# Shaping a nanobody against a FlgD/Vpr Ig-like domain

The target is a bacterial FlgD/Vpr Ig-like domain-containing protein, possibly just one domain of it. The site spans a face of β-strands and neighbouring loops. All structures and binding outcomes here come from computer prediction, not laboratory measurement.

Target sequence: MKNYPNPFNPSTTISYTLPEASTVRLTIYNILGQQVRTLINNRQAAGIHAVQWDGHDDAGRSVASGLYFYRLTAGEFTQTQKMLLLK

Starting nanobody: QVQLVESGGGLVQAGGSLRLSCAASGNILWIRGWGWYRQTPGSQRELVATIKYNPITGAGNTNYVDSVKGRFTISGDNAKNTVYLQMSSLKPEDTAVYYCNLKAILDDDIKLYDYWGQGTQVTVSS

A model of the two together, with the target as the first chain:
Amino acid sequence: MKNYPNPFNPSTTISYTLPEASTVRLTIYNILGQQVRTLINNRQAAGIHAVQWDGHDDAGRSVASGLYFYRLTAGEFTQTQKMLLLK
Amino acid sequence: QVQLVESGGGLVQAGGSLRLSCAASGNILWIRGWGWYRQTPGSQRELVATIKYNPITGAGNTNYVDSVKGRFTISGDNAKNTVYLQMSSLKPEDTAVYYCNLKAILDDDIKLYDYWGQGTQVTVSS
């Protein structure tokens, strides 16, 4: 799982591969551990997936420059990565 | 889980130098900062030095207790998950058990935790 570009302004694409169909949750967090945005919360087929984050929170507000974490959960599989937003 | 292992302590003459190391094991997603603390029997653990990293620039900002300023230097090598304390012009009053501290987020939980080493003895003889 990776995002590109990184650093980004204000958009980045998160790419991942599912080996089998799964219920997927993809959530963005700040360095305080607070949820910023839920990008995916549904069932997805096996294969390659890509989703864009536009640098906005769940309320539609632009977030500040900083370090963010994105966490993918697919069934029991969990992976977390960091990304840097530079406006 | 993270385990911190200090090394480099020992016996040294007053005026001498030691370099402490602390290596962290585990899958660390982000290091907020490191600290060195020391403790003598019957006293509370005292801050010696900290380094904290700017999450945007990655730059480290250091802080020292007055009694060690100009004599001790904290530095980090975050690519190796390691922190150092270079100790110079050592005095008998520097005798203590030295503990490293790590403030970090691991790859299995998006929460900032404090981690502590088991300590390494530094003894400065007069």

Numbering runs sequentially along each chain, not by an antibody scheme. The target's strands supply Tyr29, Gly66, Leu67, Phe69, Arg71, Thr80, Lys82 and Leu84, and its loops add Ile31, Leu32, Gly33, Ser65 and Leu86.

Every replacement is in the binder. Each candidate is built from and compared with the baseline, the best design so far, which is initially the starting nanobody.

## Candidate 1

In CDR3, Asp107 hydrogen-bonds through its backbone to target Thr80, and Asp108 grazes target Arg71. Do Asp107 to Tyr and Asp108 to Trp send predicted binding up, down or nowhere?

Sharply down. No reliable pose emerges. Two bulky rings may crowd the loop, and removing two acids may weaken attraction to the arginine.

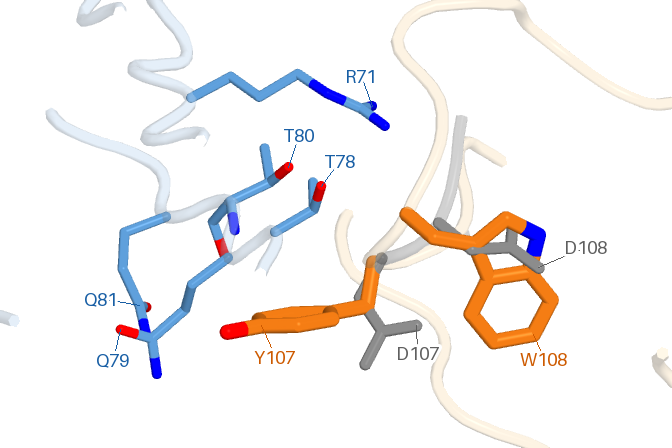
Asp107 to Tyr and Asp108 to Trp, overlaid on the baseline pose near target Arg71 and Thr80, with old side chains gray, new ones orange and target residues blue. Each close-up shows one of several predicted models, with close polar atoms joined by dashes; some don't hold up in repeat predictions, and the text doesn't count them.

## Candidate 2

Leu29 in CDR1 rests on target Phe69, Thr80 and Gln81, while Asp109 in CDR3 brushes target Arg71. What happens to binding with Leu29 to Tyr and Asp109 to Glu?

It probably deteriorates greatly, and the modelled placement is uncertain. Glutamate preserves the charge, so the larger, more polar tyrosine is the likelier culprit.

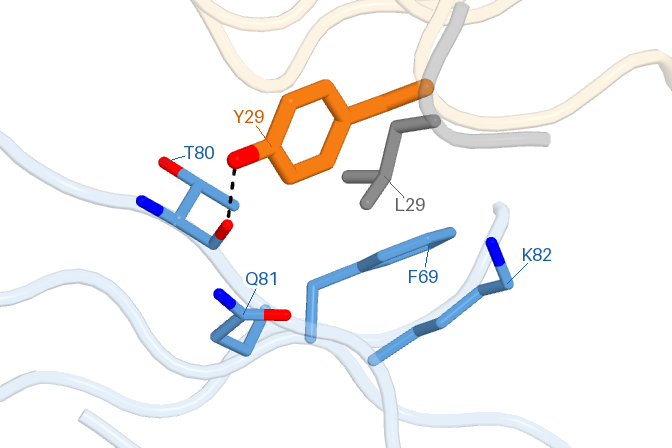
Leu29 to Tyr beside target Phe69, Thr80, Gln81 and Lys82.

## Candidate 3

Asp107 has its backbone bond to target Thr80, and Ile110 in CDR3 packs against target Tyr29, Phe69, Arg71 and Thr80. Do Asp107 to Gly and Ile110 to Met leave less predicted affinity?

Yes, less. Met110 keeps all four partners and binder Ile105 gains target Ile31, but Gly107 loses the hydrogen bond. Both new residues are more flexible, which may loosen the loop.

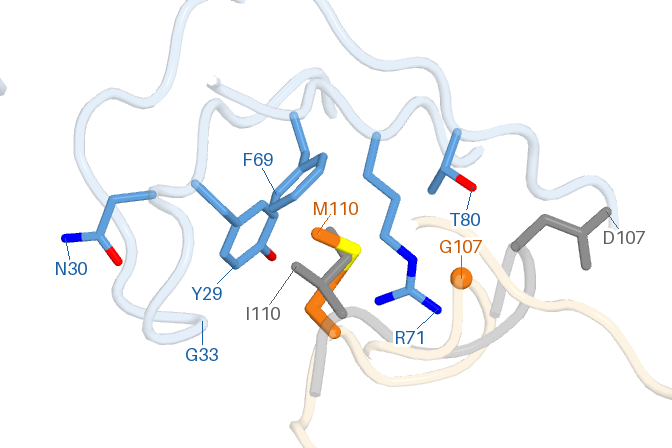
Ile110 to Met and Asp107 to Gly near target Tyr29, Phe69, Arg71 and Thr80.

## Candidate 4

Leu29 and Ile110 both lie against target Phe69 and Thr80. With Leu29 to Lys and Ile110 to Trp, should we expect improvement?

No, expect a steep decline, with no dependable pose. Lysine brings a positive charge near target Lys82, and tryptophan may be too large for isoleucine's place.

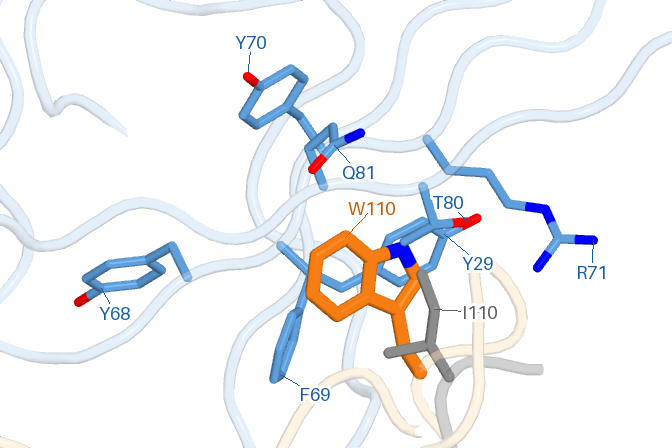
Ile110 to Trp, overlaid on the baseline pose near target Tyr29, Phe69, Arg71 and Thr80.

## Candidate 5

In CDR1, Trp30 covers target Ile31, Leu67 and Phe69, while Arg32 has no lasting partner. Asp107 bonds to target Thr80. What happens if we go with Trp30 to Tyr, Arg32 to His and Asp107 to Leu?

Predicted binding improves, and this becomes the baseline. Tyr30 keeps target Leu67 and Phe69, while His32 packs against target Ile31 and hydrogen-bonds to its backbone. Leu107 only skims the surface. Binder Leu112 gains target Leu32, though Leu29 loses target Gln81 and Ile110 loses target Phe69. Histidine's new anchor is a plausible reason, but the three replacements share the credit.

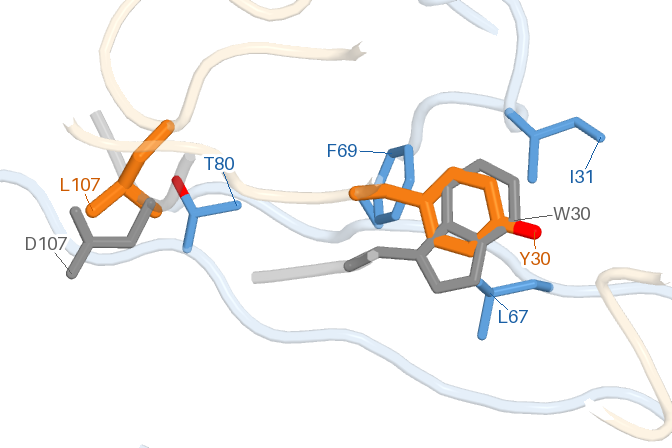
Trp30 to Tyr and Asp107 to Leu with target Ile31, Leu67, Phe69 and Thr80.

## Candidate 6

Leu29 now packs against target Phe69, Thr80 and Lys82, with a backbone bond to that lysine. In CDR3, Ile105 meets target Phe69 and Lys111 grazes target Gly33. Are Leu29 to Trp, Ile105 to Met and Lys111 to Asn a help or a liability?

A major predicted liability. The model cannot place the binder reliably, perhaps because tryptophan's double ring disturbs the fit against the strands.

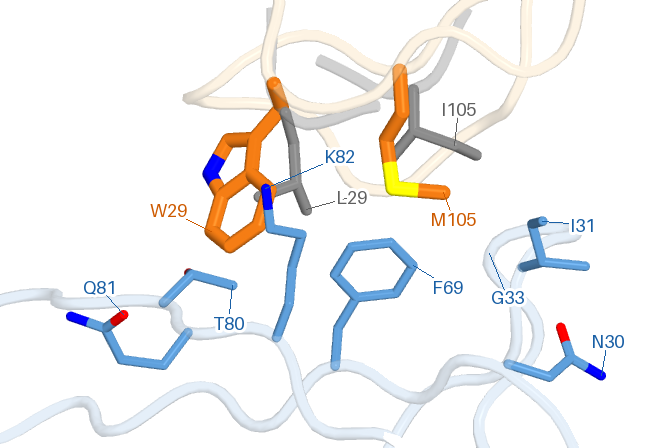
Leu29 to Trp and Ile105 to Met near target Ile31, Phe69, Thr80 and Lys82.

## Candidate 7

Leu29 sits on the strands around target Thr80, and Pro55 in CDR2 touches target Ile31. Which way do Leu29 to Tyr and Pro55 to Asn move predicted binding?

Far down. Yet binder Tyr29 keeps leucine's contacts and adds hydrogen bonds to the backbone of target Thr80, Gln81 and Lys82. Asn55 holds target Ile31, which Tyr30 also reaches. These contacts do not explain the drop.

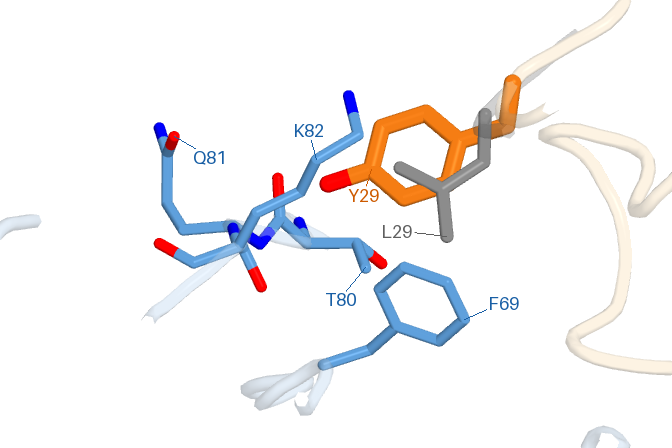
Leu29 to Tyr against target Phe69, Thr80, Gln81 and Lys82.

## Candidate 8

Tyr30 lies on target Leu67 and Phe69, and Asp109 lightly touches target Arg71. How does binding respond to Tyr30 to Ile and Asp109 to Ser?

It probably deteriorates severely, leaving no trustworthy pose. Isoleucine may cover the hydrophobic patch less well than a flat ring, and serine removes a charge near the arginine.

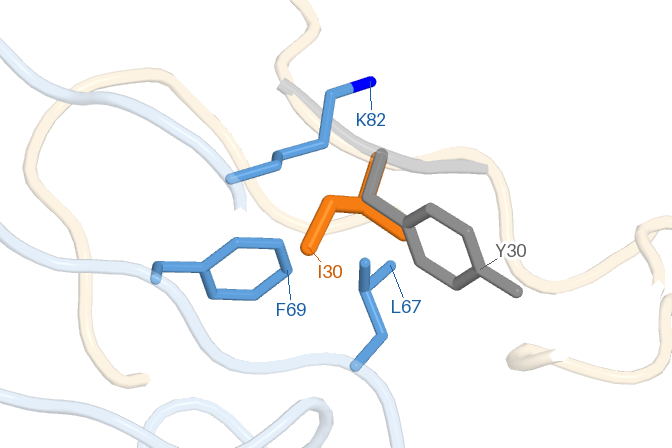
Tyr30 to Ile, overlaid on the baseline pose by target Leu67, Phe69 and Lys82.

## Candidate 9

Leu29 and Ile105 share target Phe69 as a partner. Do Leu29 to Tyr and Ile105 to Pro leave less predicted affinity?

Yes, much less, and the pose is unresolved. Besides tyrosine's added bulk, proline removes a backbone NH and may bend CDR3 unfavorably.

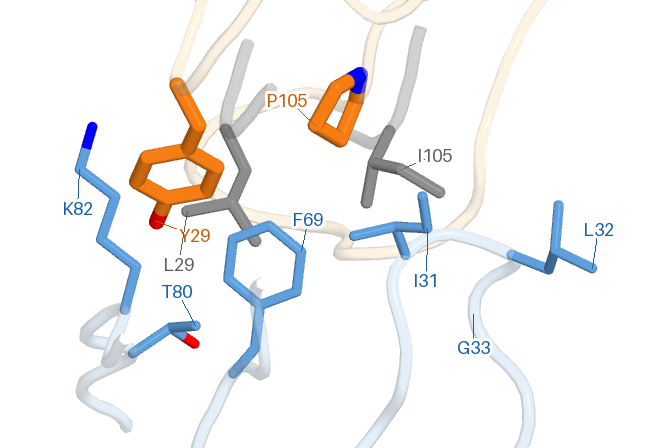
Leu29 to Tyr and Ile105 to Pro near target Ile31, Phe69, Thr80 and Lys82.

## Candidate 10

In CDR3, the backbone of Asp108 now bonds to target Arg71, and Leu112 packs against target Leu32. Should we expect improvement from Asp108 to Glu and Leu112 to Tyr?

Yes, improvement is expected, and both carry forward. Glu108 keeps the bond, while Tyr112 only brushes target Leu32. Binder Leu107 gains a backbone bond to target Arg71 and packing against Thr80, although Ile110 leaves target Gly33. The benefit may come from the loop settling differently.

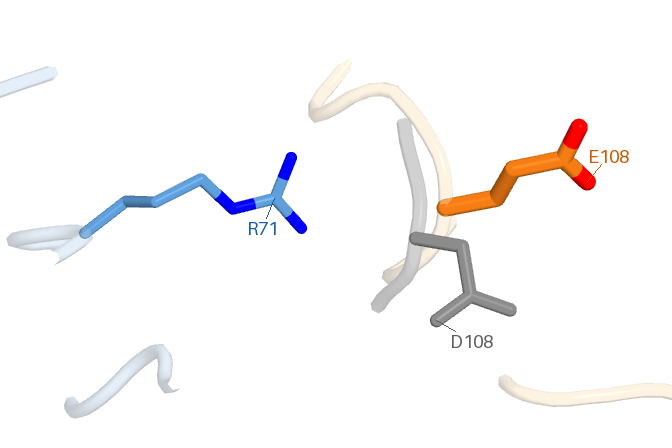
Asp108 to Glu beside target Arg71.

## Candidate 11

Pro55 touches target Ile31, and Ile105 now packs against target Ile31, Leu32 and Phe69. What happens with Pro55 to Glu and Ile105 to Val?

Predicted binding improves, giving a new baseline. Glu55 lies along target Ile31, Gly66 and Leu67 and hydrogen-bonds to the Leu67 backbone. Val105 makes only light contact, while binder Tyr30 gains target Ile31 and Tyr112 settles onto target Leu32. Glutamate's reach probably helps, though the smaller valine may also make room for its neighbours.

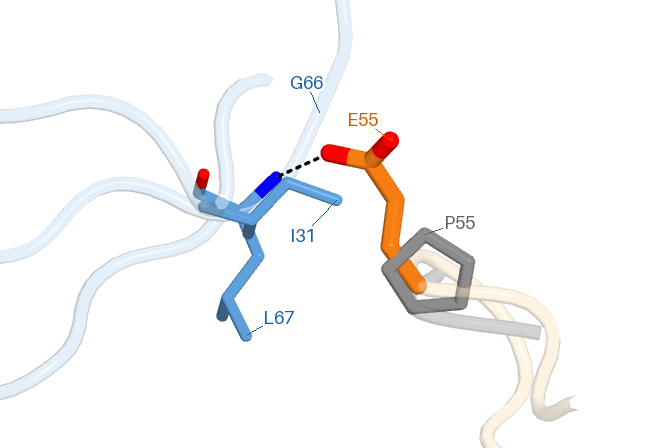
Pro55 to Glu with target Ile31, Gly66 and Leu67.

## Candidate 12

His32 packs against and hydrogen-bonds to target Ile31, while Ile110 rests on target Tyr29 and Arg71. Are His32 to Thr and Ile110 to Ala an asset or a liability?

A serious predicted liability, with no convincing pose. Both side chains shrink, so threonine may fall short of the target backbone and alanine may leave a gap.

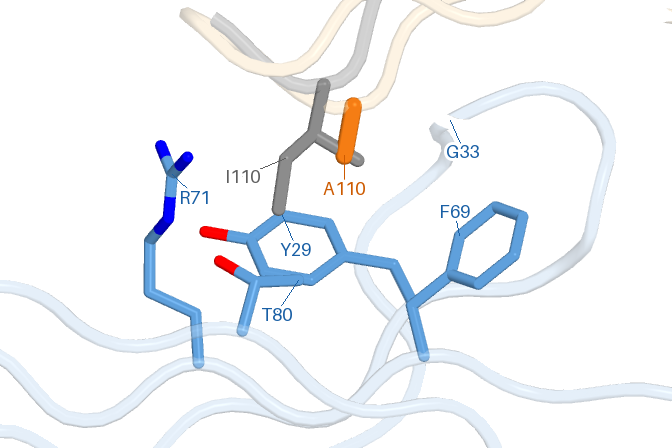
Ile110 to Ala, overlaid on the baseline pose near target Tyr29, Phe69 and Arg71.

## Candidate 13

Leu107 contacts target Thr80 and bonds through its backbone to Arg71. Ile110 lies against target Tyr29 and Arg71. Does predicted binding rise, fall or hold with Leu107 to Met and Ile110 to Thr?

It falls. Met107 preserves both interactions and binder Val105 gains target Phe69, but Thr110 keeps only target Tyr29. The smaller, polar threonine probably fills the space less well.

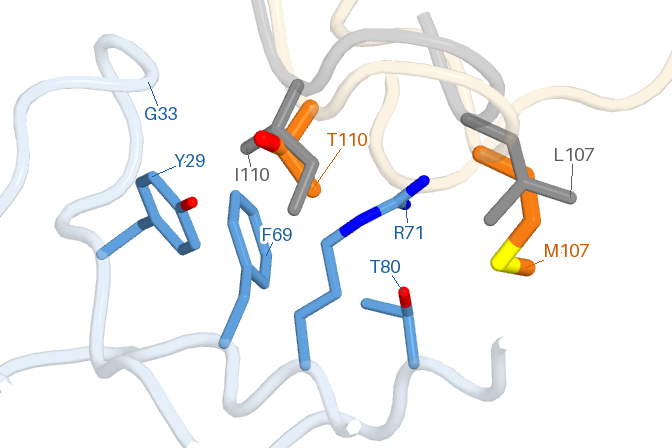
Ile110 to Thr and Leu107 to Met near target Tyr29, Arg71 and Thr80.

## Candidate 14

Leu29 packs against target Phe69 and Thr80, Tyr30 against target Ile31, Leu67 and Phe69, and Ile110 against target Tyr29 and Arg71. What becomes of binding with Leu29 to Trp, Tyr30 to Leu and Ile110 to Asn?

It probably worsens drastically, and no firm pose is found. Three packing residues change in shape or polarity at once, so any could be responsible.

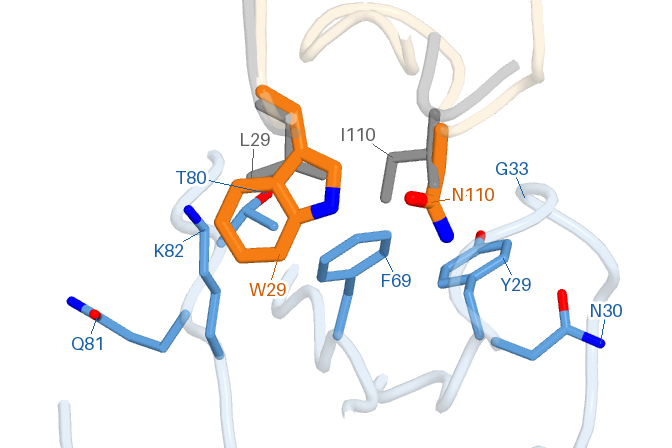
Leu29 to Trp and Ile110 to Asn, overlaid on the baseline pose near target Tyr29, Phe69, Thr80 and Lys82.

## Candidate 15

Leu29 and Leu107 both touch target Thr80, with backbone bonds to target Lys82 and Arg71 respectively. Do Leu29 to Tyr and Leu107 to Arg leave less predicted affinity?

Yes, far less, and the placement is unreliable. Tyrosine again accompanies a loss, and the new arginine may be repelled by target Arg71.

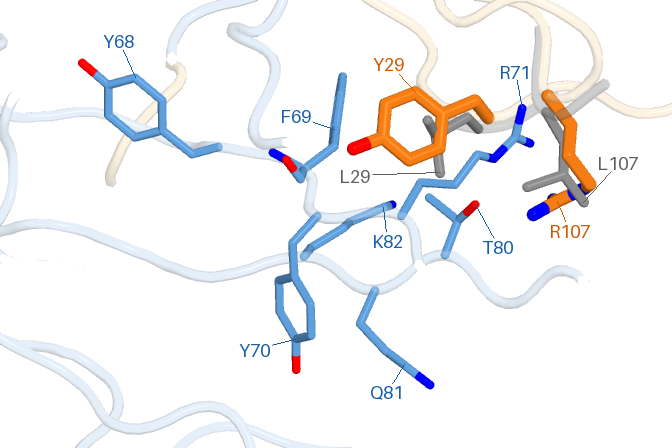
Leu29 to Tyr and Leu107 to Arg, overlaid on the baseline pose near target Phe69, Arg71, Thr80 and Lys82.

## Candidate 16

Leu29 rests on target Phe69 and Thr80, while Glu55 spans target Ile31, Gly66 and Leu67. Should Leu29 to Phe and Glu55 to Thr improve the binder?

No, expect a large decline. Phe29 adds packing against target Gln81 and Lys82, but Thr55 retains only target Ile31 and loses the hydrogen bond. Among other shifts, binder Tyr30 trades target Ile31 for Lys82, and Leu107 leaves target Thr80. Threonine seems too short, and the ring may displace its neighbours.

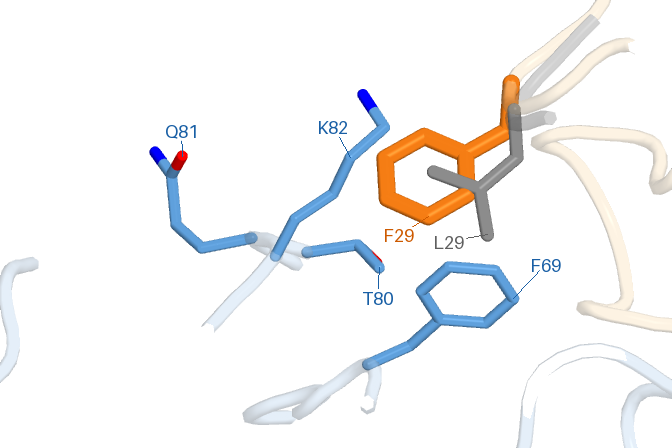
Leu29 to Phe against target Phe69, Thr80, Gln81 and Lys82.

## Candidate 17

Leu29 packs against target Phe69 and Thr80, and the backbone of Glu108 bonds to target Arg71. What happens with Leu29 to Tyr and Glu108 to Tyr?

Predicted binding gets much weaker. Binder Tyr29 again bonds to the backbone of target Thr80, Gln81 and Lys82, and Tyr108 keeps the Arg71 bond. Val105 gains target Phe69 while Leu107 loses target Thr80. The contacts hardly explain so large a fall, though the lost negative charge may matter.

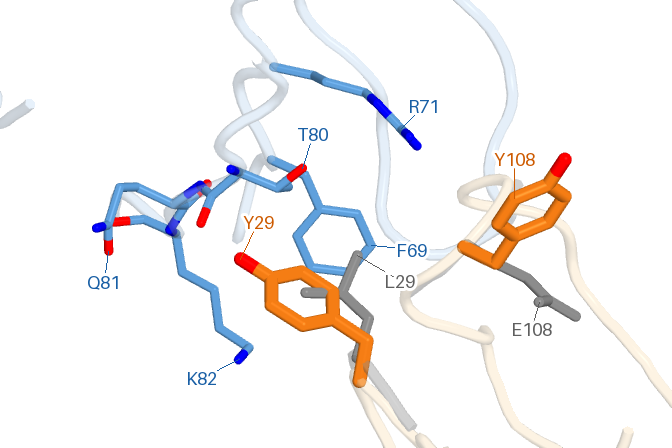
Leu29 to Tyr and Glu108 to Tyr near target Phe69, Arg71, Thr80 and Lys82.

## Candidate 18

Leu29 lies on target Phe69 and Thr80, while His32 and Glu55 bond to the backbone of target Ile31 and Leu67 respectively. Do Leu29 to Ala, His32 to Lys and Glu55 to Tyr help or hinder?

They are predicted to hinder greatly, and no clear pose results. Alanine offers little to pack with, and the other replacements may break both hydrogen bonds.

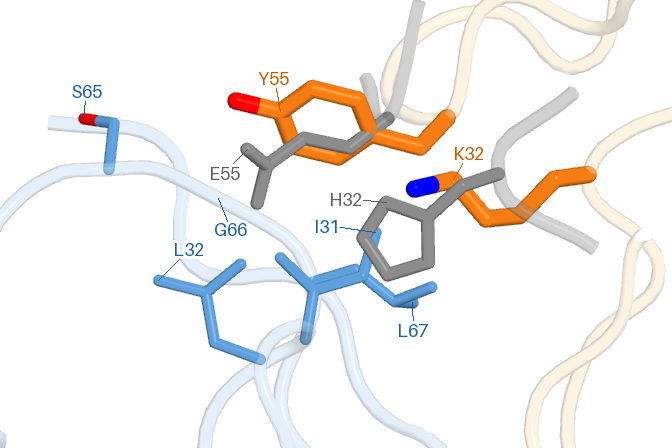
Glu55 to Tyr and His32 to Lys near target Ile31, Gly66 and Leu67.

## Candidate 19

Leu107 packs against target Thr80 and bonds to Arg71, which binder Asp109 grazes. Is predicted binding up, down or flat with Leu107 to Val and Asp109 to Glu?

Down. Val107 keeps the backbone bond but loses target Thr80, and Glu109 remains peripheral. Binder Leu29, Val105 and Ile110 gain packing against target Lys82, Phe69 and Gly33 respectively, apparently too little to offset valine's shorter reach.

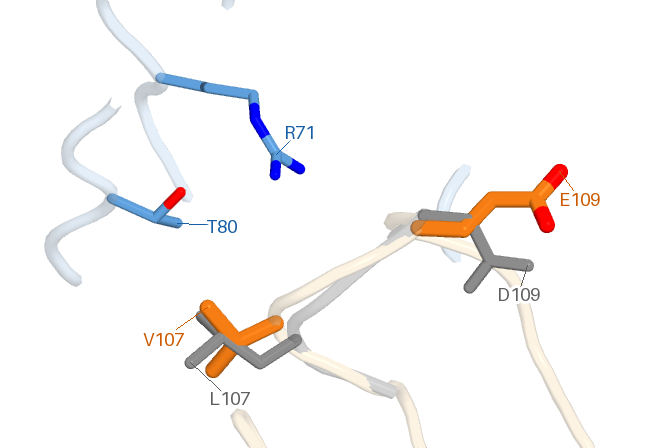
Leu107 to Val and Asp109 to Glu beside target Arg71 and Thr80.

## The resulting design

Candidate 11 is the best overall, with a confidently modelled interface and far better predicted binding than the start. It carries Trp30 to Tyr, Arg32 to His, Pro55 to Glu, Ile105 to Val, Asp107 to Leu, Asp108 to Glu and Leu112 to Tyr.

Final sequence: QVQLVESGGGLVQAGGSLRLSCAASGNILYIHGWGWYRQTPGSQRELVATIKYNEITGAGNTNYVDSVKGRFTISGDNAKNTVYLQMSSLKPEDTAVYYCNLKAVLLEDIKYYDYWGQGTQVTVSS

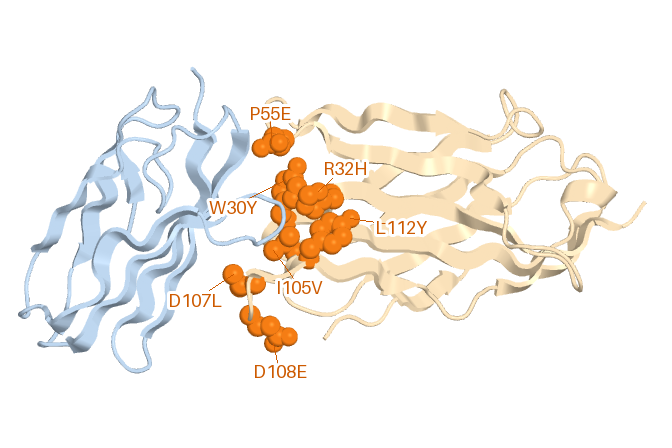
The final complex, with the target pale blue, the binder pale orange and side chains that differ from the start as orange spheres.

## What this target wants

The predictions favor medium-sized aliphatic side chains on the strands: binder Leu29 on target Phe69 and Thr80, Ile110 on target Tyr29 and Arg71, and Leu107 on target Thr80. Binder positions 107 and 108 hold target Arg71 through backbone bonds, and an acid at 108 may complement its charge.

Toward the target's loops, they favor an aromatic binder residue at 30 over target Ile31, Leu67 and Phe69. They also favor polar side chains that both pack and reach the target backbone, with His32 at target Ile31 and Glu55 at target Leu67. Binder Ile56 on target Gly66 and Leu86, and Tyr112 on target Leu32, complete the interface.

Replacements always came in groups, so these preferences are inferences. Still, every candidate that altered binder Leu29 or Ile110 fared worse. The predictions argue against rings at 29, even when they add contacts, against shrinking the side chains at 32 or 110, against swapping out Glu55, and against positive charge beside target Arg71 or Lys82.